Design notes on a nanobody against a FAS1-like dehydratase domain

The target was a FAS1-like dehydratase domain-containing protein from a Dehalococcoidia bacterium; the chain used may be one domain of it. The binder was a nanobody of 112 residues, numbered here sequentially along the chain rather than by an antibody scheme. Every structure and every outcome below was computed, and none was measured.

Target sequence: MSEKPIISDEFKDKTGVALELGVYEIEKGMLQKFARAIDDPNPLWETIAPPIFIVTIGGEQFGEKLITPMFQDGLLHGSTELEFFQPVRPGDKITVTGKIASIRERSRMAFVTFEISYTNQKHELVARCQQTMIAYHTEKAKND
Starting nanobody: EVQLVESGGGLVQAGGSLRLSCVASGITLGLRAMAWYRQPPGNERDWVATIANDQTVYADSVKGRFTVSRDNAKNTLYLQMNSLEPEDTATYYCWDFDNDIWGQGTLVTVSS

The two are predicted to dock like this:
């Protein structure tokens, strides 16, 4: 009896390969809107982004380009880890890249860790996110 | 040093219940992805259930009969097994994804 892999070999072969998800110019209005949304009216946020702001950019493209093609059955969110290296300011252009950092399969489960990197116009790493997603099949594999 | 220790296995009649425990040391369970697996005699380990960020999912063969939970104050993962069937006979293991660490296992034998 053979089991079909949860994650196709195409994606396993792309482990470590970075994919550009988009380039986003940071505007003061974005920061003001974010500050109001989290109920933090600190005027500092007009000149520097609150660190957590960075997670609001690139998510749709991450979902569309990496998550959706890979996970066609059940999906759970695992851990999320964030590191902040440099402040983000209005006028910065942030390139968001994503890659598959690792894939581990165990029976009918797969654990996929993504690394999302945020790089400014000076090619400096501003932030990094590691997101683990968990794919699974609730039934034993069905052979053709 | 990270260790997982399962306990609570034993002999039980079909239709009975058991509660398995997995005590963790060297890590804090928190919201980590943890799973239960089982290995029937003469067979490979097979997935039973996963808990991550308070979400739980189950293999179809145990859905509705088994429940995963955790008590972070005791740093313990649980598997409540109800309506046990002879096909549930196996050594049960807990598994921590991040460290890729298994416990030693606890044997559950379900007699008819």
């Amino acid at each position: 009896m053979s089991e079909k892999p949860i994650i196709s070999d195409e994606f396993k072969d792309k482990t470590g390969v970075a994919l550009e998800l988009g380039v986003y110019e940071i505007e003061k209005g974005m920061l003001q809107k974010f500050a109001r949304a989290i109920d933090d009216p600190n005027p500092l946020w007009e000149t520097i982004a609150p660190p957590i702001f960075i997670v609001t950019i690139g998510g749709e493209q991450f979902g569309e380009k990496l998550i959706t093609p890979m996970f066609q059955d059940g999906l759970l969110h695992g851990s999320t880890e964030l590191e902040f290296f440099q402040p983000v300011r209005p006028g910065d252009k942030i390139t968001v890249t994503g890659k598959i950092a690792s894939i581990r399969e165990r029976s009918r489960m797969a654990f996929v860790t993504f690394e999302i990197s945020y790089t400014n116009q000076k090619h400096e790493l501003v932030a990094r996110c590691q997101q683990t997603m968990i794919a699974y099949h609730t039934e034993k594999a069905k052979n053709d | 040093e990270v260790q997982l220790v399962e306990s609570g296995g034993g002999l039980v009649q079909a239709g009975g219940s058991l509660r398995l425990s997995c005590v963790a040391s060297g890590i804090t369970l928190g919201l980590r992805a943890m799973a239960w697996y089982r290995q029937p005699p003469g067979n490979e380990r097979d997935w039973v259930a996963t808990i991550a960020n308070d979400q739980t999912v189950y293999a179809d063969s145990v859905k509705g009969r088994f429940t995963v939970s955790r008590d972070n104050a005791k740093n313990t993962l649980y598997l409540q097994m109800n309506s046990l069937e002879p096909e549930d006979t196996a050594t049960y293991y807990c598994w921590d994804f991040d460290n890729d660490i298994w416990g030693q296992g606890t044997l559950v034998t379900v007699s008819s």

The modelled site lay mostly on strands of the target. Its nonpolar part was formed by Leu75, Leu76, Met109, Phe111, Ile134 and Tyr136. Around it stood the basic residues Arg104, Arg106, Arg108 and Lys140, with acidic Glu3, Glu81 and Glu139 also near. In the starting model, the binder's framework residues Tyr37, Asp46, Trp47 and Asp60 lay along Arg106 to Met109 and Thr138. CDR2 covered Leu76, His77 and Gly78, and CDR3 brought Trp95, Phe97 and Asp100 to Arg104, Arg106 and Phe111.

A52L/V57T, compared with the starting nanobody, was predicted to reduce affinity for the target. Both positions are in CDR2. Ala52 had sat lightly against the target's His77 and Ile134, while Val57 had rested on Leu76 and Tyr136. The new model was too uncertain to show where Leu52 and Thr57 went. A likely reason is that leucine was too bulky at 52, or threonine too polar for the nonpolar surface at 57; the pair cannot say which. The start remained the best design so far.

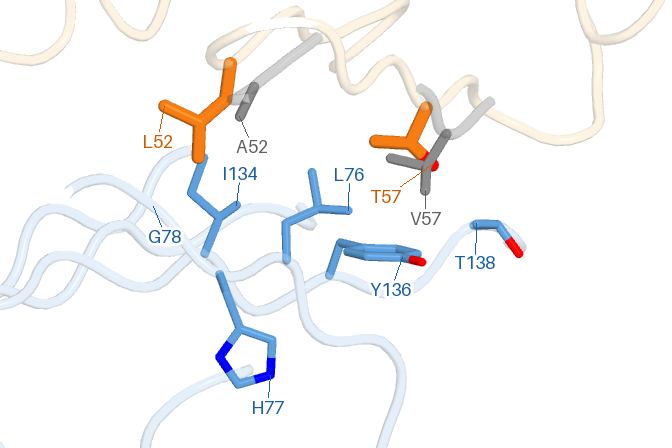
Close-up of A52L/V57T, with the old side chains gray, the new ones orange, and the target's Leu76, His77, Gly78, Ile134, Tyr136 and Thr138 blue. Throughout, dashed lines are the polar contacts of just the one model drawn; some don't hold up in repeat predictions, and the text doesn't count them.

The F97M substitution was predicted to enhance affinity for the target. Residue 97 is in CDR3. Phe97 had touched Arg104, Phe111 and Thr132, and its backbone had hydrogen-bonded to Arg104. Met97 kept that backbone bond and lay against Phe111 and Ile134, while the binder's Trp95 lost its contact with Phe111. The swap was made alone, so the gain belongs to it. Flexible, unbranched methionine probably suited this nonpolar pocket better than a rigid ring. F97M was carried forward as the best design so far.

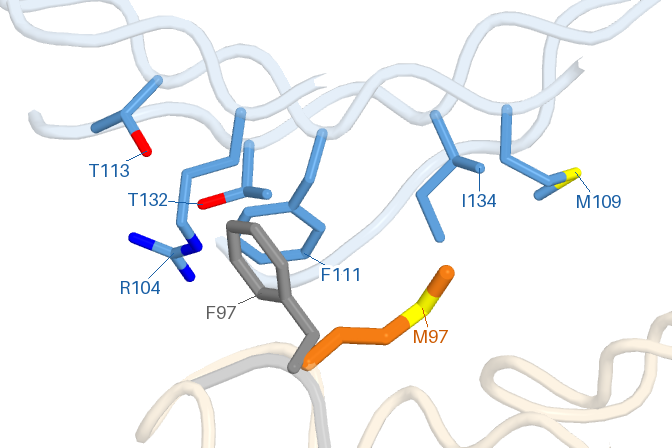
Close-up of F97M, with the target's Arg104, Met109, Phe111, Thr113, Thr132 and Ile134.

For the binder carrying N53D/D100E, association with the target was predicted to be disfavored relative to the best design so far. In CDR2, the Asn53 side chain had hydrogen-bonded to the backbone of His77 and Gly78; Asp53 kept only a hydrogen bond to His77. In CDR3, Asp100 had paired with Arg106, whereas the longer Glu100 paired with Arg104. Met97 also lost its backbone bond to Arg104. The lost bonds at 53 may explain the drop, though the swap at 100 could share the blame. The design was set aside.

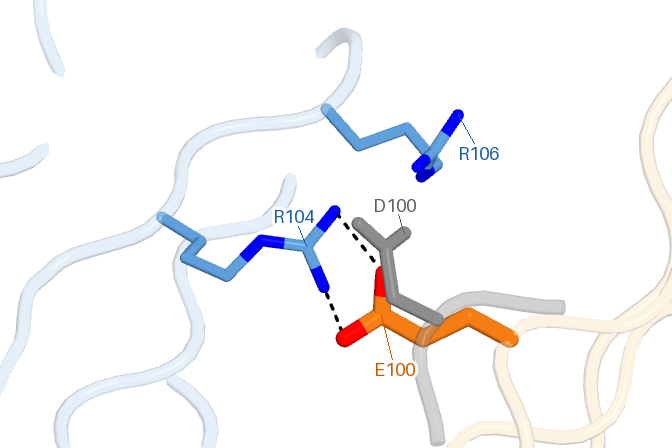
Close-up of D100E, with the target's Arg104 and Arg106.

If the best design so far was edited by N53S/W95Q, it was expected to bind the target much less strongly. Asn53 had held the backbone of His77 and Gly78, and Trp95, in CDR3, had lain against Arg106. Neither Ser53 nor Gln95 could be placed reliably, so the new contacts cannot explain the result. The loss of the broad tryptophan surface is a plausible cause, but the shorter side chain at 53 changed at the same time. F97M alone was still the swap carried forward.

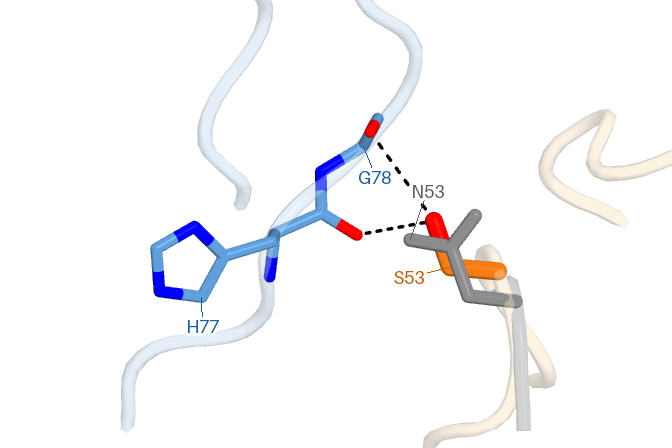
Close-up of N53S, with the target's His77 and Gly78.

A52V/D98E, compared with the best design so far, was predicted to reduce affinity for the target. Val52 gained contact with Leu76 and Ile134. In CDR3, the backbone of Asp98 had bonded to Arg104; Glu98 lost that bond and only grazed Arg104, Arg106 and Phe111. The whole binder also shifted, and Tyr37 exchanged its bond to the backbone of Arg106 for one to Ser107. The extra bulk at 52 may have forced the shift, but the pair does not separate the two swaps. Neither was kept.

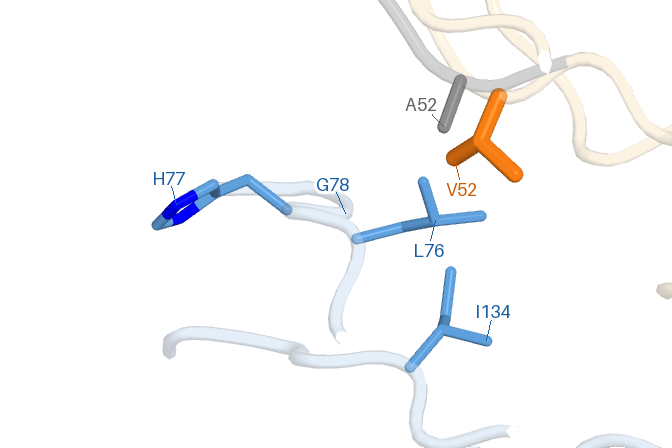
Close-up of A52V, with the target's Leu76, His77, Gly78 and Ile134.

The T50D/N53D/D100S substitution was predicted to reduce affinity for the target by a large margin. Thr50, in CDR2, had touched Leu76 and Met109, Asn53 had bonded to the backbone of His77 and Gly78, and Asp100 had formed a salt bridge with Arg106. No dependable placement was found for the three new side chains. A charge placed against nonpolar residues at 50, together with a charge removed beside arginine at 100, would fit the size of the loss. The three swaps were dropped together, with no way to share out the blame.

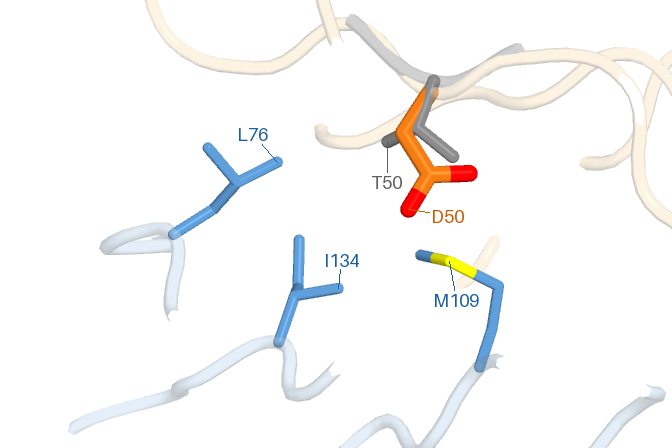
Close-up of T50D, laid onto the earlier design's pose, with the target's Leu76, Met109 and Ile134.

For the binder carrying A59S, association with the target was predicted to be on par with the best design so far. Residue 59 is at the end of CDR2. Ala59 had made only slight contact with Arg108, and Ser59 made slight contact with Arg108 and Thr138. Asp60 beside it also came against Glu139. The added hydroxyl formed no hydrogen bond in the model, which probably explains the lack of change. Ala59 was retained.

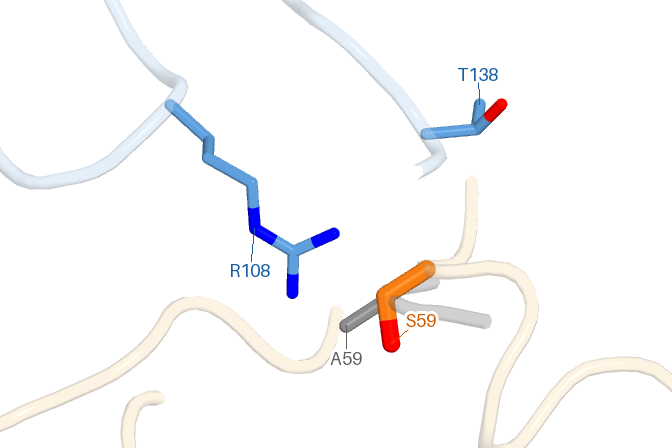
Close-up of A59S, with the target's Arg108 and Thr138.

If the best design so far was edited by T50V/D98Q, it was expected to bind the target more strongly. Thr50 had touched Leu76 and Met109; Val50 kept only Met109. Gln98 held the same backbone bond to Arg104 as Asp98 had. Trp47 gained a side-chain bond to the backbone of Arg108. Valine, being less polar than threonine, may have suited the nonpolar surface better, but the share due to Gln98 is unknown. Both swaps joined F97M in the best design so far.

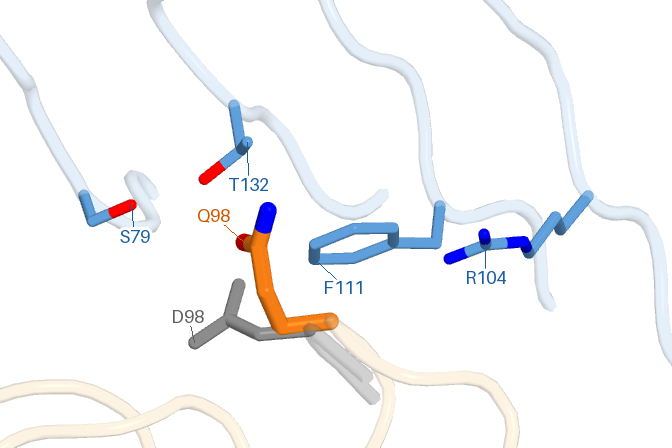
Close-up of D98Q, with the target's Ser79, Arg104, Phe111 and Thr132.

M97F/Q98D, compared with the best design so far, was predicted to reduce affinity for the target. Met97 had reached Met109, Phe111 and Ile134, while Phe97 kept only Phe111, along with the backbone bond to Arg104. Asp98 lost the backbone bond that Gln98 had made to Arg104 and hardly met that residue. The narrower reach of the ring at 97 is a likely reason, although the change at 98 may also have counted. Met97 and Gln98 stayed.

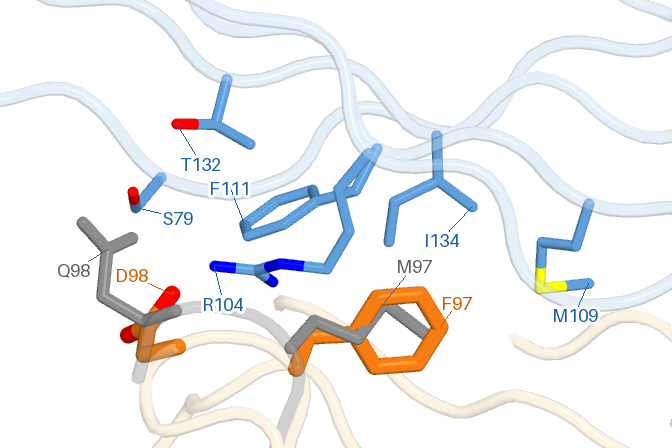
Close-up of M97F/Q98D, with the target's Ser79, Arg104, Met109, Phe111, Thr132 and Ile134.

The V50L/A59T/Q98E substitution was predicted to enhance affinity for the target. Val50 had touched Met109; Leu50 lay on Tyr136. Ala59 had made only slight contact with Arg108, whereas Thr59 hydrogen-bonded to Arg108 and to the backbone of Thr138. Glu98 gave up the backbone bond to Arg104 and stood near Glu81, a like charge that should not help. The new bonds at 59 offer the clearest explanation, but no single swap can be credited. All three were carried forward in the best design so far.

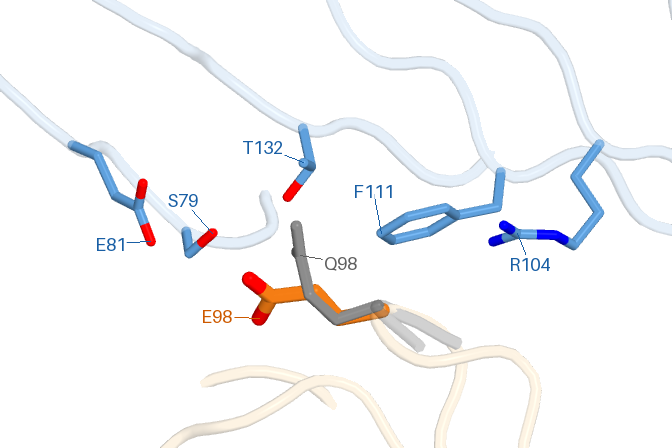
Close-up of Q98E, with the target's Ser79, Glu81, Arg104, Phe111 and Thr132.

For the binder carrying E98Y/D100S, association with the target was predicted to be strongly disfavored relative to the best design so far. Tyr98 gained a good deal, with hydrogen bonds to Ser79 and Thr132, a backbone bond to Arg104, and contact with Phe111. Asp100 had formed salt bridges with Arg104 and Arg106; Ser100 kept only a hydrogen bond to Arg106 and contact with Arg104. Losing the negative charge between two arginines probably outweighed the gains at 98. Glu98 and Asp100 were kept.

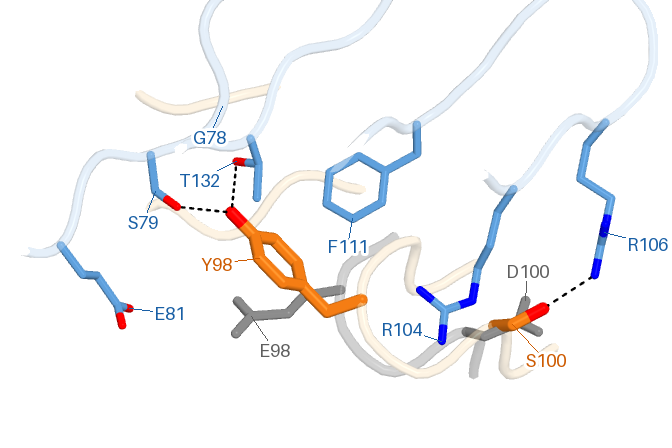
Close-up of E98Y/D100S, with the target's Gly78, Ser79, Glu81, Arg104, Arg106, Phe111 and Thr132.

If the best design so far was edited by D54G/M97Y/E98W, it was expected to bind the target much less strongly. Asp54, in CDR2, had no steady contact with the target, and nor did Gly54. Tyr97 left Met109 and Ile134 for Arg104, Phe111 and Thr132, and hydrogen-bonded to Thr132. Trp98 lay against Glu81. Farther off, Gln55 lost its bond to the backbone of His77. Bulky rings at two neighboring positions may have crowded CDR3, though the swaps were not tested apart. The design was rejected.

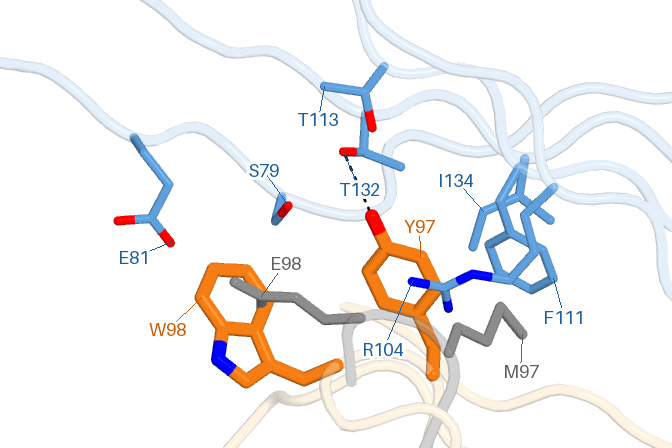
Close-up of M97Y/E98W, with the target's Ser79, Glu81, Arg104, Phe111, Thr113, Thr132 and Ile134.

T59A/E98T, compared with the best design so far, was predicted to reduce affinity for the target. Ala59 lost the hydrogen bonds that Thr59 had made to Arg108 and the backbone of Thr138. Thr98 moved away from the like charge of Glu81 but made only slight contact with Arg104 and Phe111. Tyr37 also lost its bond to the backbone of Arg106. The missing hydroxyl at 59 is the simplest explanation, with some doubt left by the swap at 98. Thr59 and Glu98 remained.

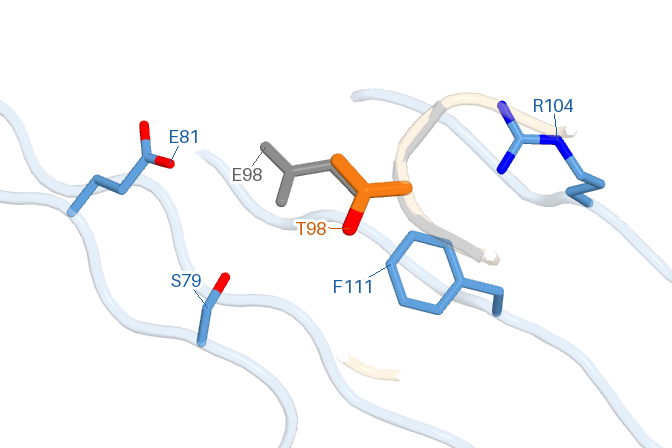
Close-up of E98T, with the target's Ser79, Glu81, Arg104 and Phe111.

The Q55S/T59Y substitution was predicted to reduce affinity for the target. Gln55, in CDR2, had rested on Leu76 and bonded to the backbone of His77; Ser55 kept only Leu76. Tyr59 still bonded to Arg108 and spread over Thr138 and Glu139, but lost the bond to the backbone of Thr138. Asp60 lost its side-chain bond to Thr138 as well. These lost polar bonds may have cost more than the wider contact returned. Neither swap was adopted.

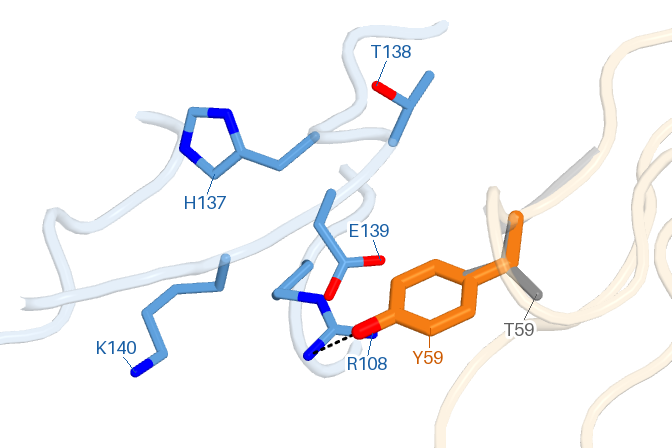
Close-up of T59Y, with the target's Arg108, His137, Thr138, Glu139 and Lys140.

For the binder carrying T59L/M97Y, association with the target was predicted to be strongly disfavored relative to the best design so far. Leu59 lost both hydrogen bonds of Thr59 and lay against Lys140 instead. Tyr97 kept the backbone bond to Arg104 but again gave up Met109 and Ile134. Leu50 gained contact with Leu76, Met109 and Ile134, which evidently did not compensate. A nonpolar side chain at 59 cannot replace the lost hydrogen bonds, a likely part of the cause alongside the ring at 97. The design was not kept.

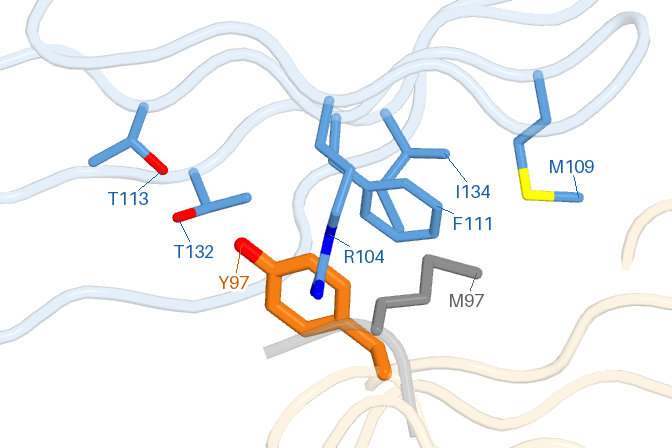
Close-up of M97Y, with the target's Arg104, Met109, Phe111, Thr113, Thr132 and Ile134.

The overall best was therefore the design that added V50L/A59T/Q98E to the earlier gains. Relative to the starting nanobody it carried T50L/A59T/F97M/D98E, and it was predicted to bind far more strongly.

Final nanobody: EVQLVESGGGLVQAGGSLRLSCVASGITLGLRAMAWYRQPPGNERDWVALIANDQTVYTDSVKGRFTVSRDNAKNTLYLQMNSLEPEDTATYYCWDMENDIWGQGTLVTVSS

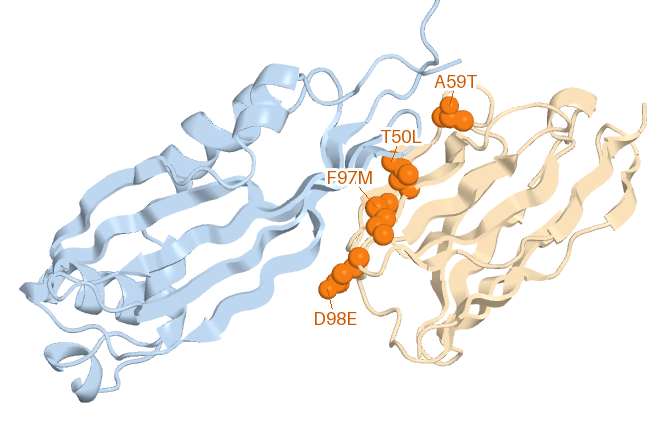
The whole final complex, with the target pale blue, the binder pale orange, and the side chains that differ from the start shown as orange spheres.

Taken together, the predictions favored a binder that matches both the nonpolar strands and the arginines of this target. Position 97 wants methionine against Met109, Phe111 and Ile134; the step from phenylalanine was tested alone, and phenylalanine or tyrosine returned only in weaker designs. Position 50 appears to want a nonpolar side chain, and aspartate there fell in a much weaker group. Position 100 seems to need aspartate facing Arg104 and Arg106: glutamate came with a loss, and serine with large ones. Position 59 favors threonine, whose hydrogen bonds serine did not reproduce and alanine, tyrosine and leucine lost in whole or part. Asn53 and Gln55, which hold the backbone of His77 and Gly78, are best left alone, as are small Ala52, nonpolar Val57 and broad Trp95, though each was changed only in company. Position 98 remains unsettled, since aspartate, glutamine and glutamate each appeared in an improved design or its parent. Tyr37, Asp46, Trp47 and Asp60 were never varied, but their modelled contacts argue for keeping them. The things to avoid are charge against the nonpolar patch, loss of the acid beside the arginines, and aromatic bulk at 97.